The feature that stands out in this site is a lone arginine on a helix otherwise lined with alanines. It is the only basic residue in the patch, with several acidic residues around it. The target is the tail terminator protein from Nocardia, and the binder is a minibinder with one helix followed by a small sheet.

Target sequence: MNERILFPDIEEALVAYLVTELAAASDSAEVTTVVPDPRPARWVRVRRDDRRRRMDREDDQGSRGPRLILDRPRVVFECYADGGAAADLAALVRAILAGASPGYIGTVWCDFIDDAGVVSEIDPATSEPRQVITADLCVRGTVLA

Starting binder: MTKKEFYKLIREMSKDGIEDMYAYREIVEADGKEYNGVLAVEYKDTIYVFYKNGDNVKVFKEKL

The arginine is the target's Arg94. Its helix also offered Asp88, Ala91, Leu92, Ala95, Ile96, Ala98 and Gly99. Glu21 and Ala25 sat on a neighboring helix, Asp27 in a loop, and Phe112 to Asp115 on a strand. The binder laid helix 1 and its sheet across this surface. Every structure and every outcome below came from computation, not from an experiment, so any of the binding effects could be wrong.

The first candidate was M21W/L39M, with both positions in the sheet, and it was predicted to bind worse than the parent. Met21 had rested against the target's Ala91, Arg94 and Ala95, and its backbone hydrogen-bonded to Arg94. Trp21 kept only the contact with Arg94. Met39 still touched Ala98 but lost Ala95, which Leu39 had reached. Tryptophan's bulk may have suited this spot poorly, though the pair can't be separated. The parent stayed.

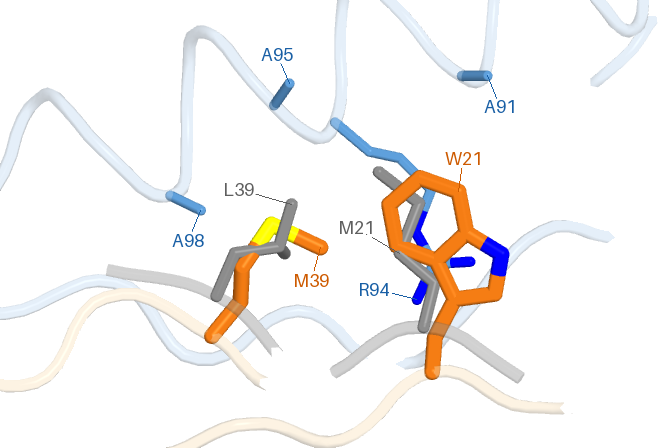
M21W and L39M near the target's Ala91, Arg94, Ala95 and Ala98, with the old side chains in gray, the new ones in orange and the target's residues in blue. Only one of the repeated predictions is pictured each time, with dashes for its possible hydrogen bonds; a bond that most other predictions lack is treated as absent in the text.

Next came I10V, on the face of helix 1 that met the target's helix. Predicted binding was weaker, and the parent was kept. Ile10 had touched Ala91 and Ala95, while Val10 touched only Ala95. Losing a contact fits a smaller side chain, but the binder's Lys3 also lost its salt bridge with Glu21, so the substitution's direct contacts may not be the whole story.

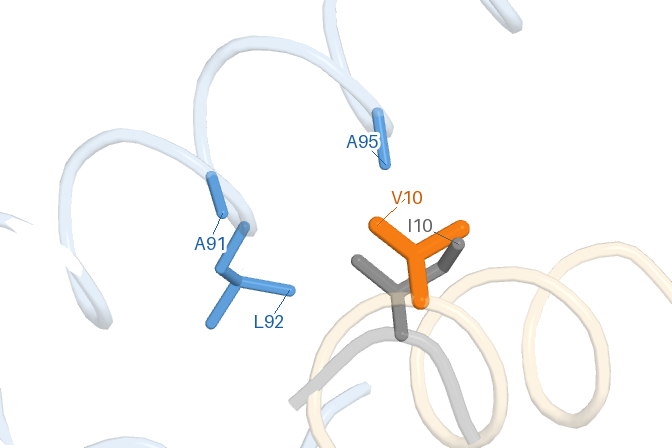
I10V with the target's Ala91, Leu92 and Ala95.

S14Y/M21W changed one helix residue and one strand residue. The candidate was predicted to bind much worse, so it was dropped. Ser14 had hydrogen-bonded to the target's Asp88; Tyr14 leaned on Ala91 and Arg94 instead. Trp21 again kept Arg94 but lost the two alanines and the backbone hydrogen bond. Two large aromatic side chains may have been too much for this stretch, and Val38 and Leu39 each lost an alanine contact as well. Which substitution did more harm is unknown.

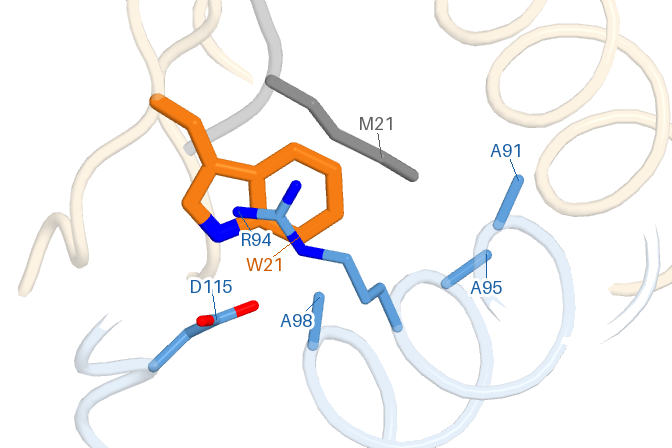
M21W with the target's Ala91, Arg94, Ala95, Ala98 and Asp115.

With R25H/V38Y, both in the sheet, predicted binding was weaker, and the parent didn't change. Arg25 had lain against Phe112, hydrogen-bonded through its side chain to the backbone of Ile113, and formed a salt bridge with Asp114. His25 held none of these steadily. Tyr38 still touched Ala98 and Gly99, as Val38 had. Histidine is shorter than arginine and less reliably charged, which may be why the acidic strand lost its partner, but the two substitutions were only tested together.

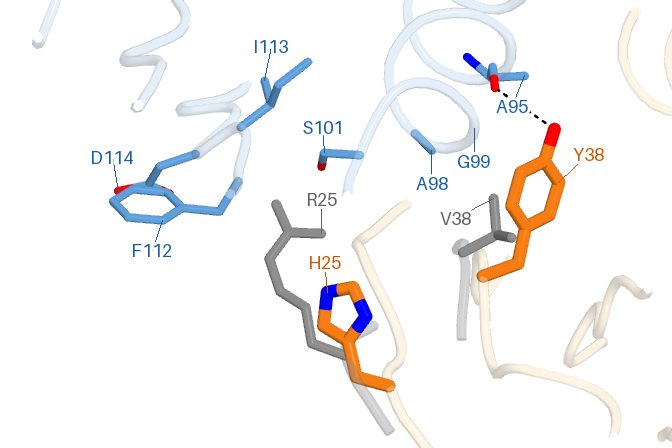
V38Y and R25H with the target's Ala95, Ala98, Gly99, Ser101, Phe112, Ile113 and Asp114.

A23M was a single substitution on strand 1, and it was predicted to bind better. Ala23 had made only slight contact with the target's Ile113. Met23 reached Arg94, Leu97, Ala98 and Asp115. The likely reason is size: a long, greasy side chain could cover surface that alanine left open. This candidate became the parent, so Met23 was carried forward.

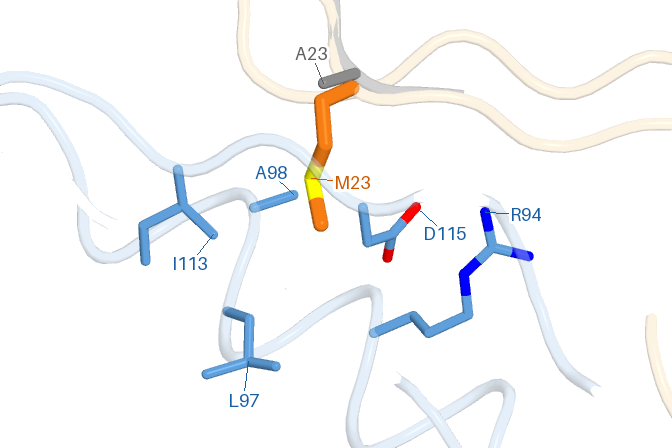
A23M with the target's Arg94, Leu97, Ala98, Ile113 and Asp115.

On that new parent, S14A/M21Q had much weaker predicted binding and was not kept. Ala14 still touched Asp88 but could no longer hydrogen-bond to it. Gln21 kept the backbone hydrogen bond to Arg94 and gained one from its side chain to the backbone of Ala91, yet it lost contact with the side of Arg94 and with Ala95. Swapping a greasy side chain for a polar one may have cost more than the new hydrogen bond returned. The pair leaves the blame unassigned.

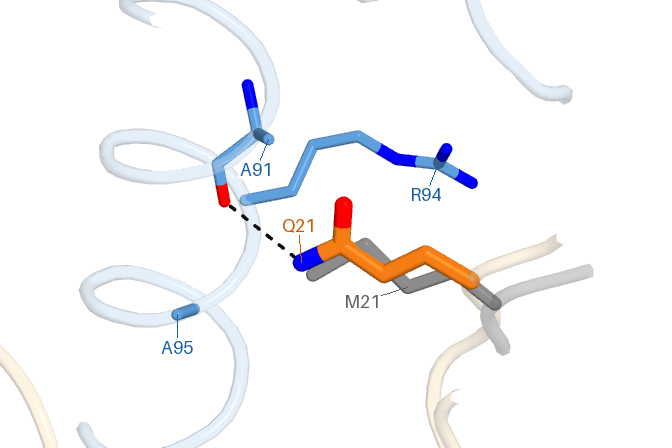
M21Q with the target's Ala91, Arg94 and Ala95.

Y7I/S14Q, both on helix 1, was also predicted to bind much worse, and the parent stood. Tyr7 had hydrogen-bonded to Glu21 and rested against Glu21, Ala25, Leu92, Ala95 and Ile96. Ile7 kept only Ile96. Gln14 gave up Asp88 for Ala91, where its side chain hydrogen-bonded to the backbone. Isoleucine has neither a hydroxyl nor a ring, which may explain the contacts lost at position 7. Phe6, Ile10 and Leu39 each lost an alanine contact too.

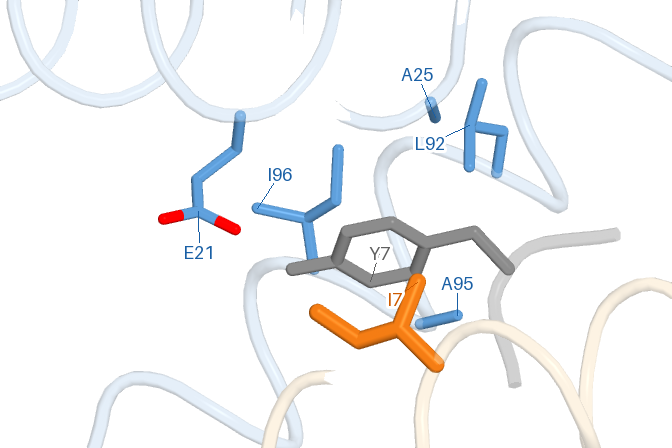
Y7I with the target's Glu21, Ala25, Leu92, Ala95 and Ile96.

S14A/V38I paired a helix position with one on strand 2. Predicted binding was stronger, and both substitutions went into the new parent. Ala14 kept its contact with Asp88 without the hydrogen bond that Ser14 had made. Ile38 touched Gly99 as well as Ala98, where Val38 had reached only Ala98. The slightly larger greasy side chain may have helped, but this test didn't show how the gain was shared between the two.

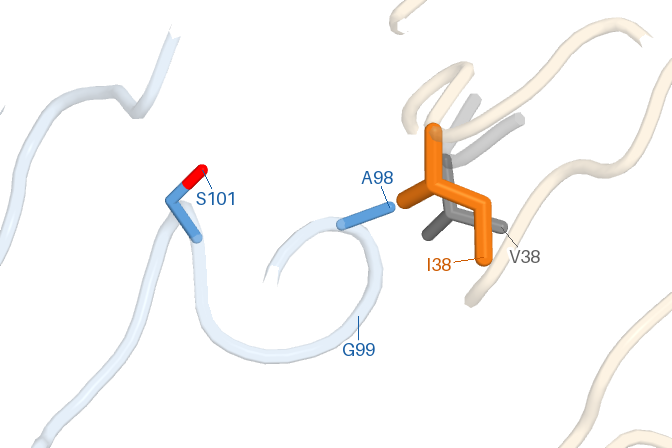
V38I with the target's Ala98, Gly99 and Ser101.

Y7F removed little more than a hydroxyl from helix 1, and the candidate was predicted to bind much worse. The parent was retained. Phe7 still rested against Glu21, Ala25, Leu92 and Ile96, and it added Ala95. What it lost was the hydrogen bond to Glu21. Since the ring contacts survived, that missing bond is the likeliest reason, although the binder's Lys52 also lost a hydrogen bond to the backbone of Pro102.

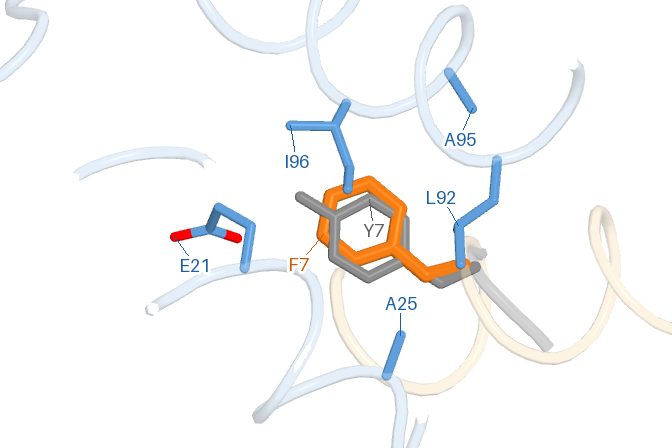
Y7F with the target's Glu21, Ala25, Leu92, Ala95 and Ile96.

F6Y/R11L, again on helix 1, was predicted to bind better and became the parent. Tyr6 kept Phe6's contact with Ala95 and added a side-chain hydrogen bond to that residue's backbone. Leu11 gave up Arg11's salt bridge with Asp27 and its hydrogen bond to the backbone of Ala25, and touched Asp88 instead. Lys4 picked up a hydrogen bond to Ser26. Tyrosine's added hydroxyl may have helped; the contacts don't explain why losing a salt bridge was tolerated, and the two substitutions weren't separated.

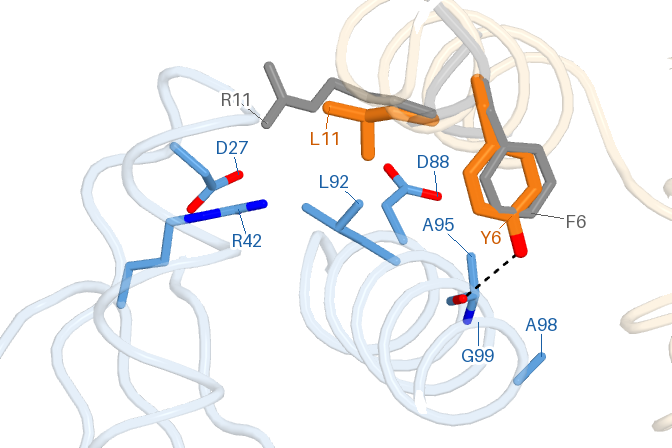
R11L and F6Y with the target's Asp27, Arg42, Asp88, Leu92, Ala95, Ala98 and Gly99.

I10V was then tried on this parent, and predicted binding was essentially unchanged, so Ile10 stayed. As before, Val10 kept Ala95 and lost Ala91. This time Tyr7 gained contact with Ala95, and Lys52 gained a hydrogen bond to the backbone of Gly99. Those gains may have offset the smaller side chain. The same substitution had looked worse on the original parent, so its effect seemed to depend on its surroundings.

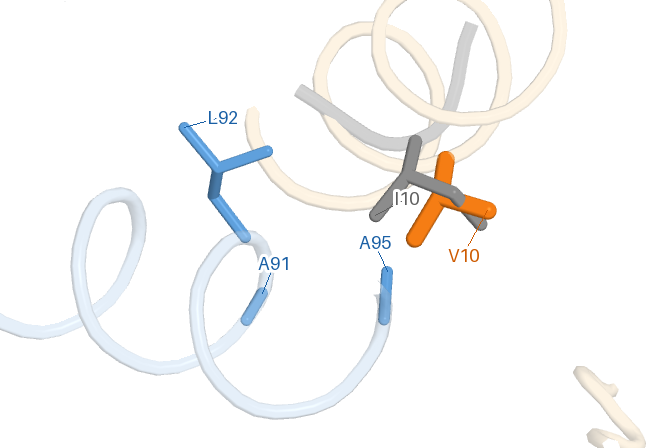
I10V with the target's Ala91, Leu92 and Ala95.

I38V put the original valine back on strand 2, and predicted binding was weaker. Ile38 remained in the parent. Val38 touched the same two residues, Ala98 and Gly99, so the contacts at this position don't separate the two. Less greasy surface is a plausible reason. Nearby, Arg25 gained a side-chain hydrogen bond to the backbone of Ser101, while Lys52 lost its own to the backbone of Pro102.

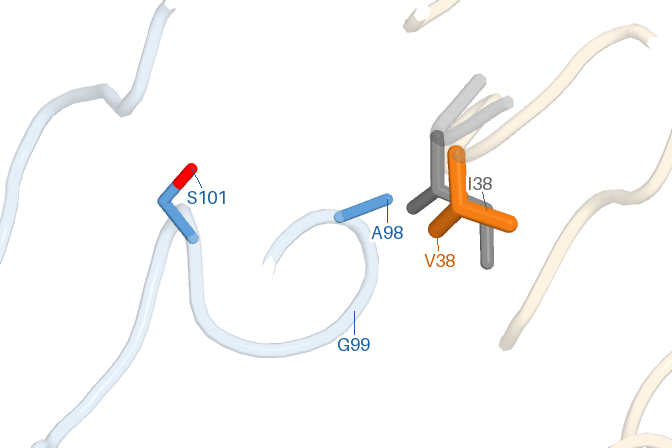
I38V with the target's Ala98, Gly99 and Ser101.

M21Q/E34P changed one position on strand 1 and one on strand 2. The candidate was predicted to bind much worse and was rejected. Met21 had its usual contacts with Ala91, Arg94 and Ala95, and Glu34 had no steady contact with the target. The model couldn't place the variant reliably, so there are no new contacts to read. Proline generally fits poorly within a strand and may have disturbed the sheet, but Gln21 could equally have contributed.

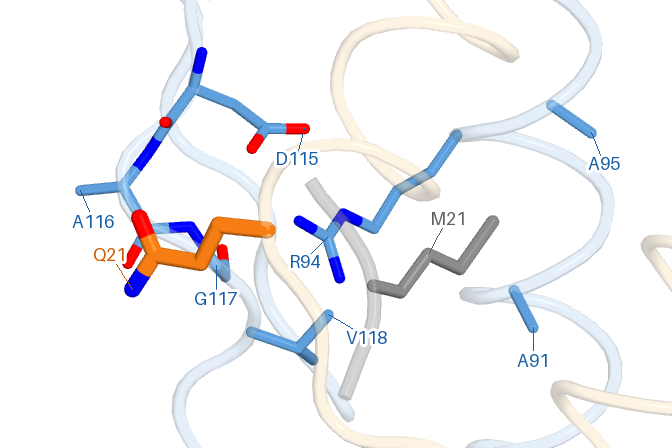
M21Q, with the variant laid onto the earlier design's pose, near the target's Ala91, Arg94, Ala95, Asp115, Ala116, Gly117 and Val118.

With I10V/N36H, predicted binding was much weaker, and the parent held. Val10 lost Ala91 as before. His36, on strand 2, touched Pro102 just as Asn36 had. I10V alone had made almost no difference on this same parent, so suspicion falls on His36 or on the combination. The contacts at position 36 don't show why; Lys4's lost hydrogen bond to Ser26 was the main visible cost elsewhere.

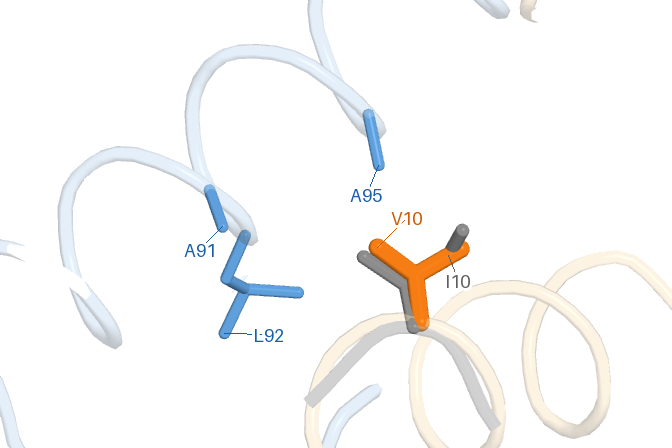
I10V with the target's Ala91, Leu92 and Ala95.

Y7V was predicted to bind worse, and Tyr7 stayed. Val7 kept contact with Ile96 but lost Glu21, Ala25 and Leu92, along with the hydrogen bond to Glu21. A small side chain with no hydroxyl probably couldn't do both of tyrosine's jobs. The binder's Lys3 also swapped its salt bridge with Glu21 for a hydrogen bond to the target's Tyr17.

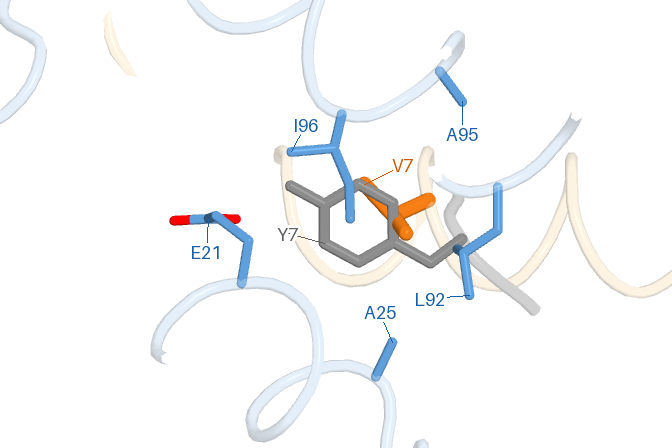
Y7V with the target's Glu21, Ala25, Leu92, Ala95 and Ile96.

I10V/F60I left predicted binding about level with the parent, which was kept. Val10 again held Ala95 without Ala91, and Tyr7 again gained Ala95. Position 60, on strand 4, had no steady contact with the target either before or after, which fits the lack of any clear effect.

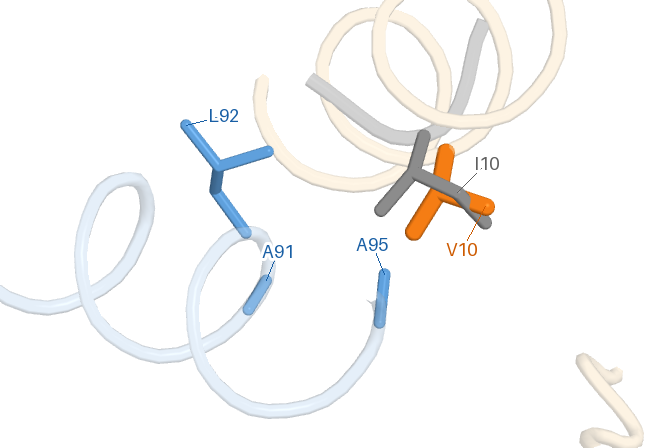
I10V with the target's Ala91, Leu92 and Ala95.

I38N put a polar side chain on strand 2, and the candidate was predicted to bind worse. The parent was unchanged. Asn38 only grazed Ala98 and lost Gly99. A polar amide is a poor match for such a greasy spot, which may be the reason. Tyr6 and Lys52 also lost their hydrogen bonds to the target's backbone.

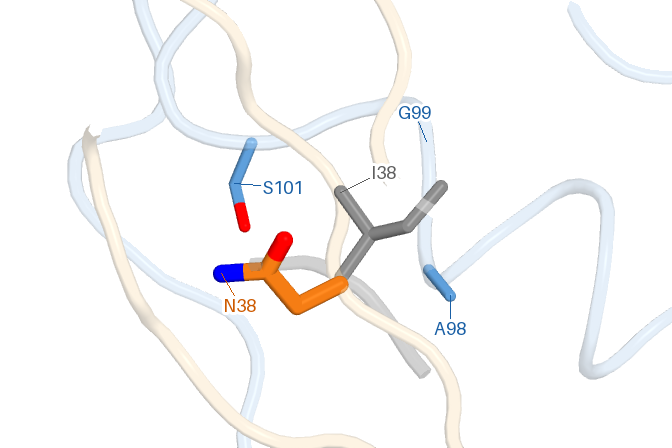
I38N with the target's Ala98, Gly99 and Ser101.

K4N/K15E altered two lysines on helix 1, and predicted binding was much weaker, so both lysines stayed. Lys4 had hydrogen-bonded to Ser26, and Lys15 had rested against Asp88. Neither new residue could be placed with confidence. Glu15 would put a negative charge near the negative Asp88, a plausible source of repulsion, though K4N may have contributed.

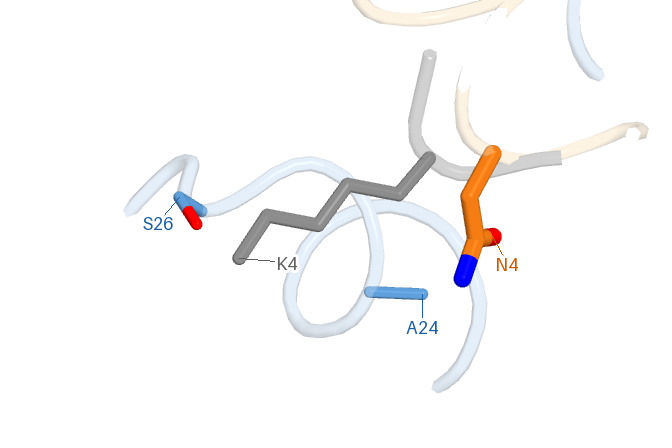
K4N with the target's Ala24 and Ser26.

Y7S was predicted to bind much worse, and the parent was kept. Serine retains a hydroxyl but has no ring and is much shorter. The model gave no trustworthy position for it, so its contacts can't be compared. The likely problem is that so small a side chain couldn't replace tyrosine's broad contact with Ala25, Leu92 and Ile96.

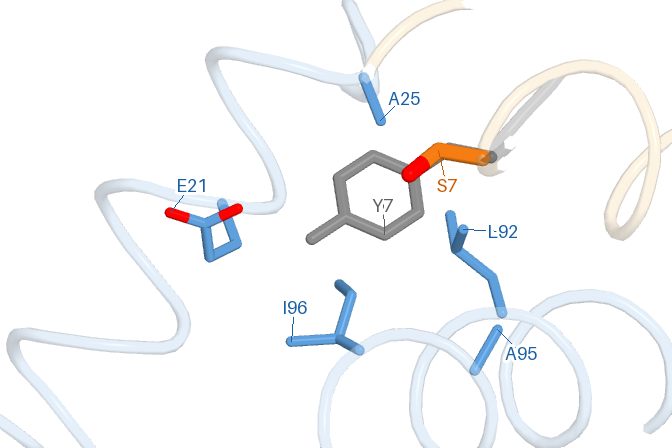
Y7S, with the variant laid onto the earlier design's pose, near the target's Glu21, Ala25, Leu92, Ala95 and Ile96.

The overall best was therefore the F6Y/R11L candidate, which also carried A23M, S14A and V38I. It was predicted to bind much better than the starting design, with an interface the model placed confidently.

Final binder: MTKKEYYKLILEMAKDGIEDMYMYREIVEADGKEYNGILAVEYKDTIYVFYKNGDNVKVFKEKL

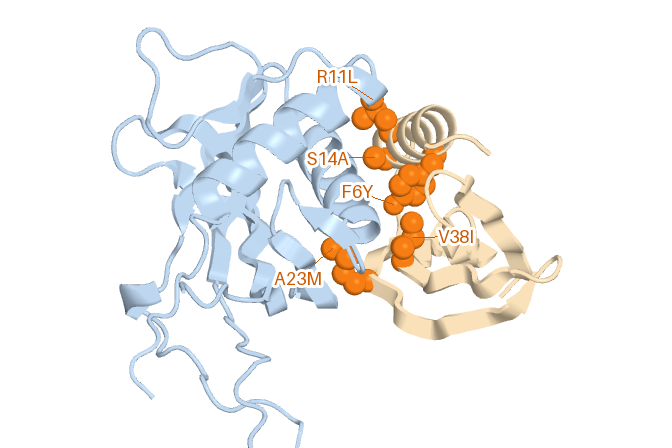
The whole final complex, with the target in pale blue, the binder in pale orange and the side chains that differ from the start as orange spheres.

What did this target seem to want? Most clearly, the predictions favored tyrosine at position 7, where a hydroxyl met Glu21 and a ring covered Ala25, Leu92 and Ile96. Phenylalanine, valine and serine each looked worse alone, as did isoleucine in a pair. Along the alanine-rich helix, they favored greasy side chains sized to the gap: methionine at 23, and isoleucine at 38 over valine or asparagine. Position 10 was more forgiving, since valine matched isoleucine in the later parent.

Other lessons rest on paired substitutions and deserve more doubt. Methionine at 21 outlasted tryptophan and glutamine. Arginine at 25 appeared to suit Phe112 and Asp114 better than histidine. Tyr6, Leu11 and Ala14 arrived in favorable pairs, so their separate value is unknown. Lysines at 4 and 15 looked worth keeping beside Ser26 and Asp88.

The predictions advised against losing the hydroxyl or the ring at 7, placing polar groups at 38, and, more tentatively, adding an acid near Asp88, a proline at 34 or a histidine at 36.